# A nanobody against CheW: the site around an arginine

An arginine stands out at this site on the purine-binding chemotaxis protein CheW from a Gemmatimonadota bacterium, a long, charged side chain among strands and loops rich in valine, leucine and proline. The binder is a nanobody (VHH) of 113 residues. All structures and binding effects described here come from calculation, not experiment.

Target sequence: MDDKRESMEKTLEEREELELGVEFEEESIQFVIVTLAEQWCAFYGSAVTSIATVETITPIPGTPDYLLGVMYYQGRVESVLDIKSILGIRDSAITGKSRVAITLSGEVQSGILVDTVEDVVDLPERKIFAPLHTMEQAKKEFVTGEIEYRERNVVILDLAKIFERVLKQEDRGA

Starting nanobody: QVQLVESGGGLVQPGRSLRLSCAASGYTFGSLLMAWYRQAPGKQRELVASIFSNGSTNYADSVKGRFTISRDNGKNTVYLQMNSLKPEDTAVYYCNVLFLDYWGQGTQVTVSS

Predicted starting complex, target first:
């Protein structure tokens, strides 16, 4: 009830702004479209600070498999995560198309290994849908929504939840 | 809130020693890797030394044999023992921990006669 009323009021405000000669701006949300094996995923563009080529990754002994190690990037040691196992996605090889998306959520920064970076798109909020009800419960924990890209279903990753999982695993140490 | 507090810097003559320390308080994620960086005026920040949770270390070539990084297990505290200091070691020294998107104020080290 309140959502429909708020949506109508927003539409009326937009039309009124056009009538007054005010330039209308539809709110758009930027997404970075990537692949993890066969899965099409997206990060919110606001969470991606840069896209790096895969440099030499130095393993950290005794860490979970999703932490590939560290690489040197722009004057700092950056972690590199392979989140496929966290999302229940099959393994895939690093290739010349692979990239590391340097991502930020809250105070946490980390690189996430992706198999490709396909595009950067801007979409209005109305094009963001709830995750499919048939999606596996484990994967739903790490997905905030879905979008369409070139007739493909793309899952939007929840970096806050992914990083929470990663950091909880480190607390089990000694 | 995570806080990084670097200390132990100062003005010293060439050939002398300094010991830096850094405490990370309020830290809610792992300390798999702790590191010291430095930034001289007009230059980019560079990695000086790093130490993994298992004690393994790595050093920049310019400081090998002179600097020693160490850590206090489980307390998110890292140290840098700097021996045989040279004028080119003059910089602001920063600590950092893996996963943290934050830099402290650093501690100034000046090596001058």
């Amino acid at each position: 009830m309140d959502d429909k009323r708020e949506s109508m009021e927003k539409t009326l405000e937009e039309r009124e702004e056009l009538e007054l000669g005010v330039e209308f701006e539809e709110e758009s949300i930027q997404f970075v479209i990537v692949t993890l094996a066969e899965q099409w995923c997206a990060f919110y563009g606001s969470a991606v600070t840069s896209i790096a080529t895969v440099e030499t990754i130095t393993p950290i002994p005794g860490t979970p498999d999703y932490l590939l190690g560290v690489m040197y990037y722009q004057g700092r040691v950056e972690s590199v995560l392979d989140i496929k196992s966290i999302l229940g996605i099959r393994d895939s090889a690093i290739t010349g198309k692979s990239r590391v998306a340097i991502t930020l959520s809250g105070e946490v920064q980390s690189g996430i290994l992706v198999d490709t970076v396909e595009d950067v798109v801007d979409l209005p909020e109305r094009k963001i849908f709830a995750p499919l009800h048939t999606m596996e419960q484990a994967k739903k924990e790490f997905v905030t929504g879905e979008i369409e890209y070139r007739e493909r279903n793309v899952v939007i990753l929840d970096l806050a939840k992914i990083f929470e999982r990663v950091l909880k695993q480190e607390d089990r140490g000694a | 809130q995570v806080q990084l507090v670097e200390s132990g810097g100062g003005l010293v003559q060439p050939g002398r020693s300094l010991r830096l320390s850094c405490a990370a308080s309020g830290y809610t994620f792992g300390s798999l890797l702790m590191a010291w960086y430095r930034q001289a005026p007009g230059k980019q920040r560079e990695l000086v030394a790093s130490i993994f949770s298992n004690g393994s270390t790595n050093y920049a070539d310019s400081v090998k044999g002179r600097f020693t990084i160490s850590r206090d297990n489980g307390k998110n505290t890292v140290y840098l023992q700097m021996n045989s200091l040279k004028p080119e070691d003059t910089a602001v020294y920063y600590c950092n921990v893996l996963f943290l998107d934050y830099w402290g104020q650093g501690t100034q080290v000046t090596v001058s006669s």

Numbering runs sequentially along each chain, without an antibody scheme. The arginine is the target's R76. Every change is made in the nanobody, and each step starts from, and is compared with, the best design so far.

## The loops over V70 and S79

Step 1 combines F29I and L98N, and predicted affinity falls sharply. In the starting design, F29 in CDR1 rests against the target's L167, while L98 in CDR3 covers the target's V70 and S79. The variant cannot be placed on the target reliably, so its contacts are unknown. Losing a ring beside L167 and putting a polar amide against a valine could both cost nonpolar contact.

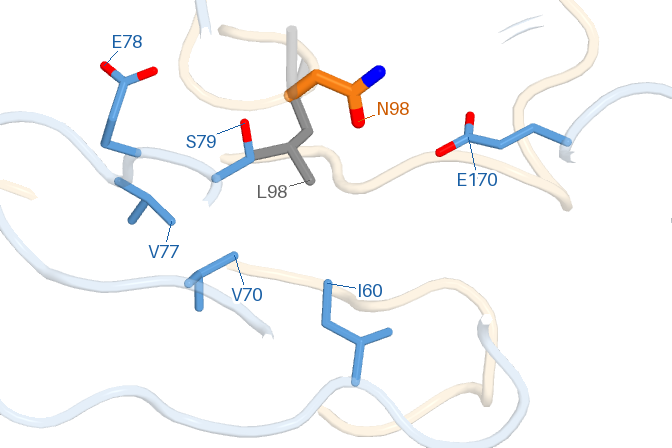
L98N overlaid on the earlier pose near V70, V77 and S79, with the old side chain gray, the new one orange and target residues blue. Only one of the repeated predictions is pictured each time, with dashes for its possible hydrogen bonds; a bond that most other predictions lack is treated as absent in the text.

With L32H and F99I, step 2 scores below the starting design. L32 in CDR1 touches the target's T63 and E170. F99 in CDR3 sets its ring among the target's S79, L81, V108, S110, V166 and L167, and its backbone hydrogen-bonds to that of Q109. No dependable pose emerges. Isoleucine may fill this hollow less well than a ring, though the more polar histidine could also contribute.

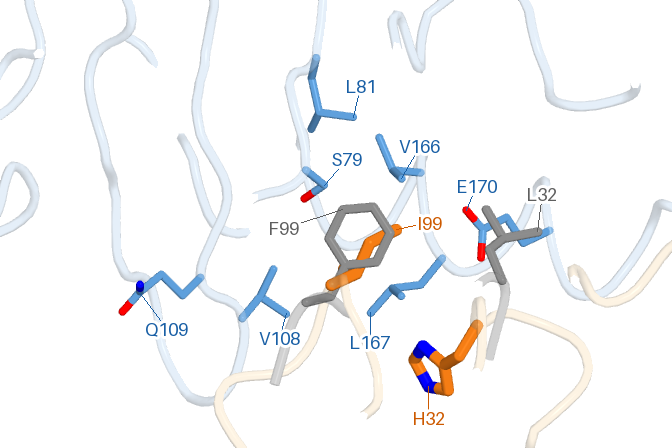
F99I and L32H, with the target's S79, L81, V108, L167 and E170.

Step 3, L33D with L98S, ranks far worse. L33 in CDR1 lies on the target's V70 and V77, so both original leucines share V70. The new binding mode is uncertain, but valines offer no compensation for the water that an aspartate or serine must shed, which plausibly explains the result.

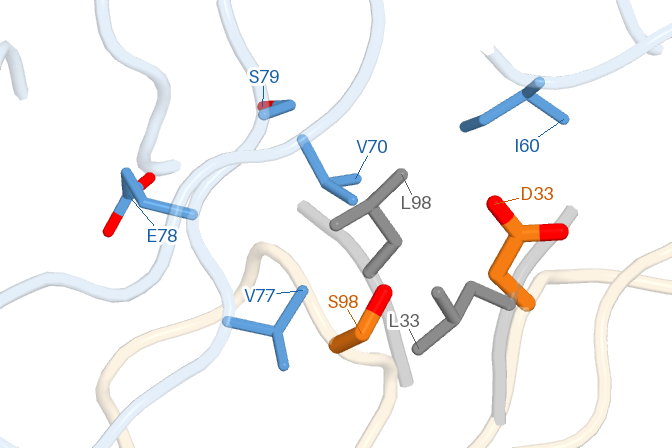
L98S and L33D overlaid on the earlier pose near the target's V70, V77 and S79.

The pair in step 4, F52M and L98A, is strongly disfavored by the calculation. F52 in CDR2 leans on the target's I60, and the variant has no trustworthy placement. Both replacements are nonpolar, so hydrophobic character alone seems insufficient: alanine has little reach toward V70, and methionine trades a rigid ring for a flexible chain.

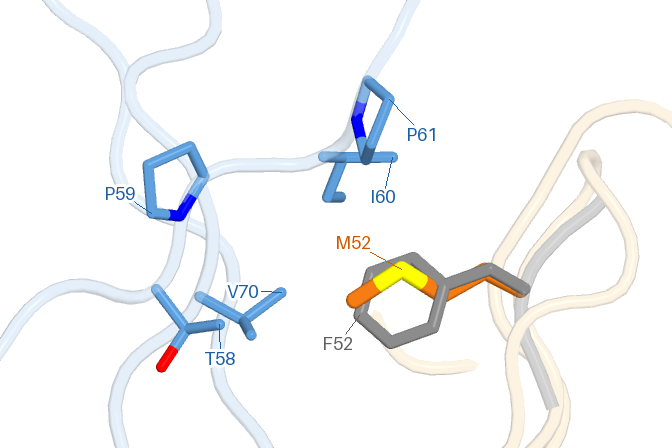
F52M overlaid on the earlier pose beside the target's I60, P61 and V70.

## The target's C-terminal stretch and the Q109 strand

Step 5 makes F29Y and G30N, and predicted affinity is essentially unchanged. The tyrosine meets the target's L167 as the phenylalanine does. The backbone hydrogen bond from position 30 moves from the target's E170 to D171, and the asparagine also touches A174. This looks like an even exchange of contacts, and the starting design remains the best so far.

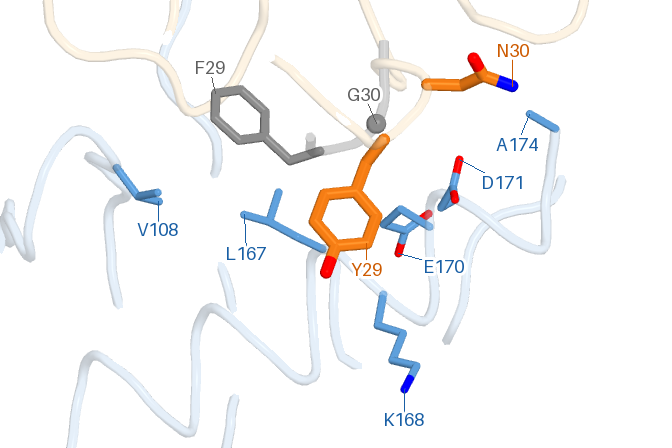
F29Y and G30N, with the target's L167, E170, D171 and A174.

For L98G with D101R, step 6, predicted affinity is much lower. D101 in CDR3 sits against the target's L104 and Q109 and forms a backbone hydrogen bond with E107. The variant's pose is unresolved. Glycine removes the side chain covering V70, while arginine brings bulk and positive charge near the target's R76; either could be responsible.

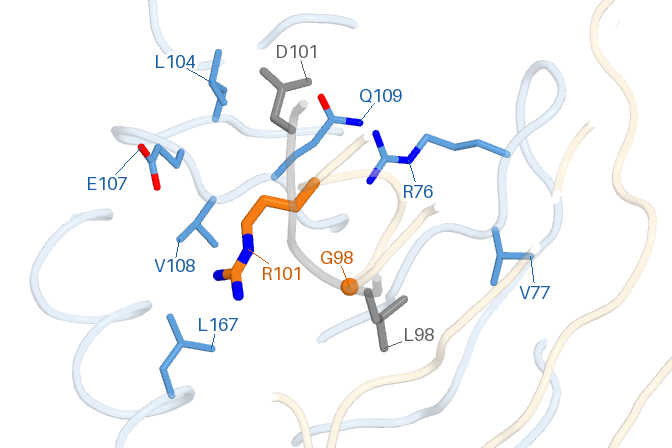
D101R and L98G overlaid on the earlier pose near the target's R76, L104, E107 and Q109.

Step 7 pairs F29Y with F99S and scores far below the best design so far. The calculation finds no convincing complex. Because F29Y is tolerated in step 5, suspicion falls on F99S, whose small polar side chain would leave the hollow by the target's L81, V108 and L167 largely empty.

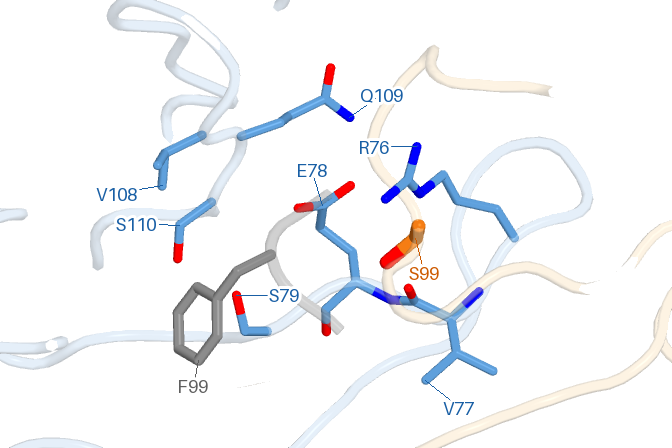
F99S overlaid on the earlier pose near the target's S79, V108, Q109 and S110.

## The valine patch and the T63 loop

In step 8, L33I and L98F bring a steep fall in predicted affinity. The leucines' contacts with the target's V70, V77 and S79 have no reliable counterpart in the variant. Both positions stay hydrophobic, which points to shape: isoleucine branches closer to the backbone, and phenylalanine needs more room.

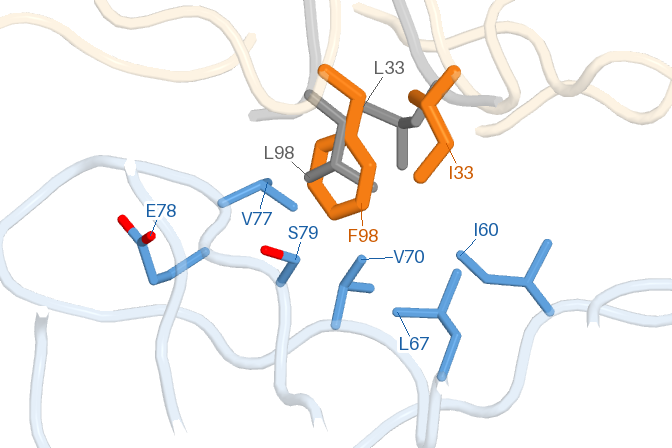
L98F and L33I, with the target's V70, V77 and S79.

L98Y and L100S, tried in step 9, rank much worse, again without a settled pose. L100 in CDR3 hydrogen-bonds to the target's R76 through its backbone, which serine could in principle also do. Every replacement at 98, whether smaller, polar or aromatic, belongs to a strongly disfavored variant. That suggests a close fit for leucine, although none is tested alone.

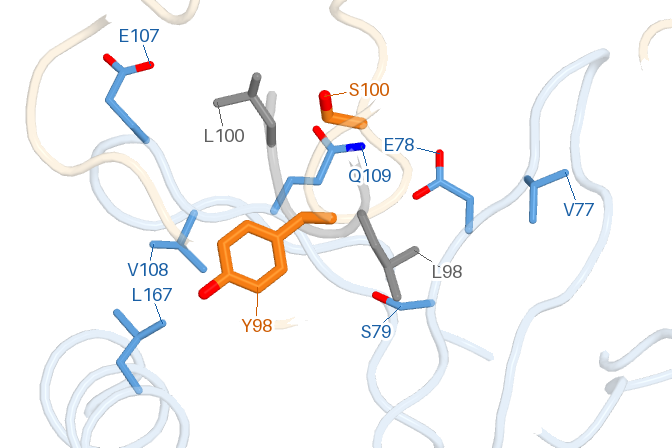
L98Y and L100S, with the target's V77, S79, E107 and Q109.

Step 10 introduces F29V and L32K, and predicted affinity drops a long way. The original side chains reach the target's L167, T63 and E170; where the new ones go is unclear. Valine may be too short for L167, and lysine may be costly to bury despite the nearby glutamate. None of the changes up to here is carried forward.

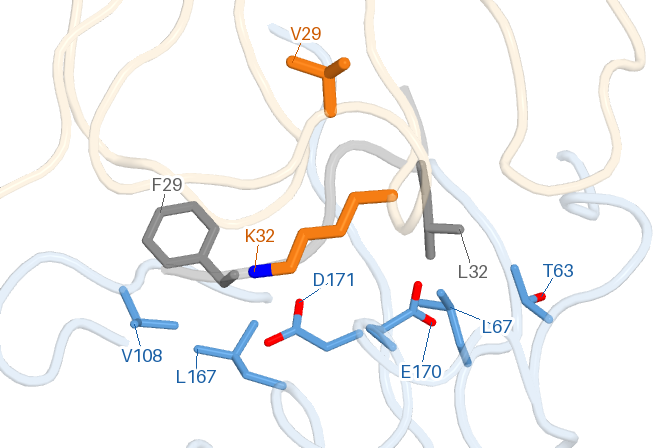
L32K and F29V, with the target's T63, L167 and E170.

## CDR2 and the flanks of the site

With N54K and D101A in step 11, predicted affinity rises sharply. Position 54 in CDR2 only grazes the target's P61, before and after. A101 keeps the backbone hydrogen bond to the target's E107 and now nestles against E107, V108 and Q109, giving up L104. A small neutral side chain probably suits this strand better than an aspartate close to a glutamate. The contacts point toward D101A, but both changes make the nanobody more positive, which may also help against an acidic target. Both are kept.

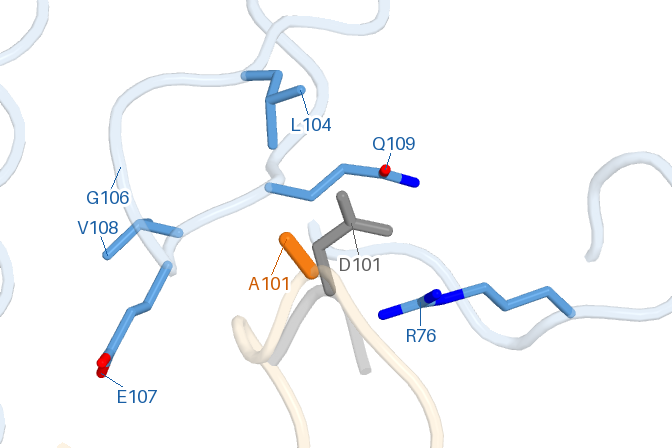
D101A, with the target's L104, E107, V108 and Q109.

Step 12 adds F29Y and S50L and scores above the best design so far, taking its place. Y29 preserves the contact with the target's L167. In CDR2, S50 has no consistent partner, whereas L50 brushes the target's V77; meanwhile the nanobody's L32 loses touch with E170. The leucine may extend the nonpolar cover over the valines, but such a light contact explains little of the gain.

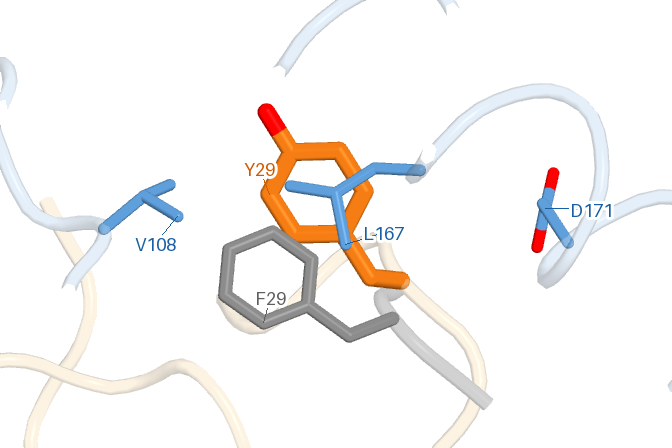
F29Y, with the target's V108, L167 and D171.

Next, step 13 makes L32Q and K54W, which are favored by the calculation. Where lysine only skims the target's P61, tryptophan lies on both I60 and P61, a natural surface for a broad ring. Q32 retains the contact that L32 now has with I60 but lets go of T63.

Other nanobody residues rearrange as well. Y29 moves from L167 to T63, Y27 settles against V108 and L167, and L47 and F52 release V77 and I60, respectively. The gain may therefore come from both the tryptophan and the new arrangement of CDR1. This variant becomes the best design so far.

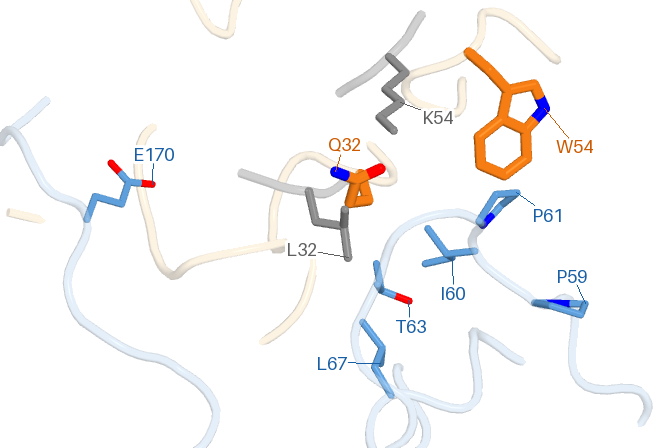
L32Q and K54W, with the target's I60, P61 and T63.

## CDR3 along the strand, CDR2 by P61

Step 14, F99S with A101F, ranks far worse. By now F99 touches the target's L67, S79, S110 and L167, while A101 lies along E107 to Q109. No credible pose is found. Serine would vacate the hollow, as suspected in step 7, and phenylalanine may crowd the strand.

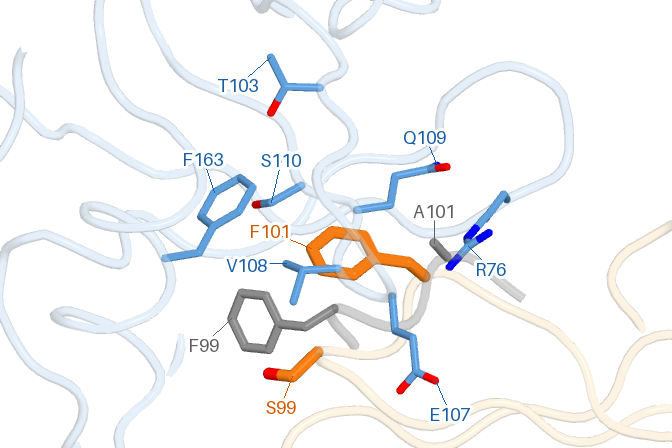
F99S and A101F overlaid on the earlier pose near the target's E107, V108, Q109 and S110.

In step 15, Y29L and A101F give much lower predicted affinity and no well-defined complex. Leucine replaces a ring that rests on the target's T63 and P64. F99 is intact this time, which strengthens the suspicion that bulk at 101 disturbs the backbone pairing, though Y29L may share the blame.

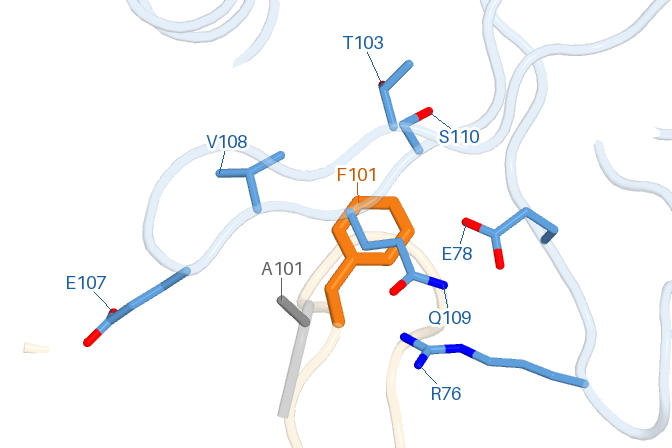
A101F overlaid on the earlier pose near the target's R76, E107, V108 and Q109.

The changes in step 16, L50I and L100G, are heavily disfavored by the calculation, and the nanobody shifts on the target. Position 50 swaps its faint contact with the target's V77 for one with I60. G100 loses the backbone hydrogen bond to R76 and only brushes E107 and Q109. In CDR1, Y27 leaves V108 and L167 for E107, Y29 leaves T63, and the backbones of T28 and Y29 hydrogen-bond to E107. Glycine's flexibility may loosen CDR3, so even a residue that binds through its backbone could need its side chain.

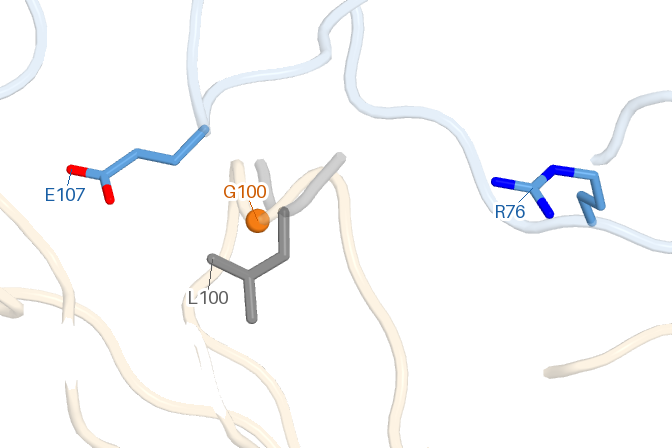
L100G, with the target's R76 and E107.

Step 17 combines S53Y and W54G, and predicted affinity falls. Position 53 in CDR2 has no lasting target contact as serine or tyrosine, while glycine at 54 gives up the target's I60 and P61. The nanobody's L47 regains V77, but F52 loses V70. The result supports a role for the tryptophan that a neighboring ring does not replace.

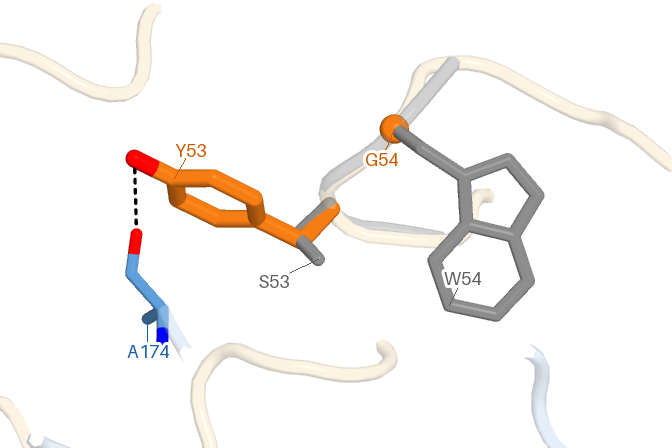
W54G and S53Y, with the old binder overlaid on the new pose and the target's A174 drawn.

## The whole interface

The best design overall comes from step 13 and carries F29Y, L32Q, S50L, N54W and D101A relative to the start. Its predicted affinity is far higher, and its interface is modelled with confidence.

Final nanobody: QVQLVESGGGLVQPGRSLRLSCAASGYTYGSQLMAWYRQAPGKQRELVALIFSWGSTNYADSVKGRFTISRDNGKNTVYLQMNSLKPEDTAVYYCNVLFLAYWGQGTQVTVSS

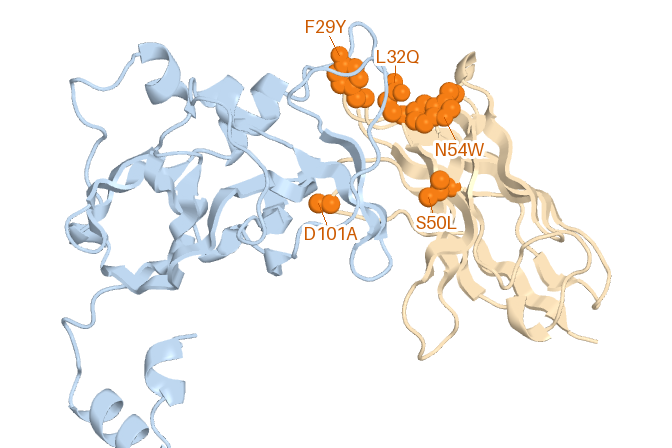
The final complex, with the target pale blue, the nanobody pale orange and side chains that differ from the start as orange spheres.

The predictions favor a nonpolar center held in place by backbone hydrogen bonds. Leucines at nanobody positions 33 and 98 cover the target's V70, with L33 also reaching V77, and F99 fills the hollow by L67, S110 and L167. The backbones of 99, 100 and 101 bond to the target's Q109, R76 and E107, with leucine preferred at 100 and a small neutral residue at 101. Framework residues Y37 and W103 rest against R76.

At the edges, the predictions favor rings: W54 on the target's I60 and P61, F52 on V70, Y29 on T63 and P64, and Y27 on V108 and L167. They disfavor variants that replace L98, shrink F99, put charge at 33 or bulk at 101, or place glycine at 54 or 100. Because all changes come in pairs, these preferences for single positions remain inferences.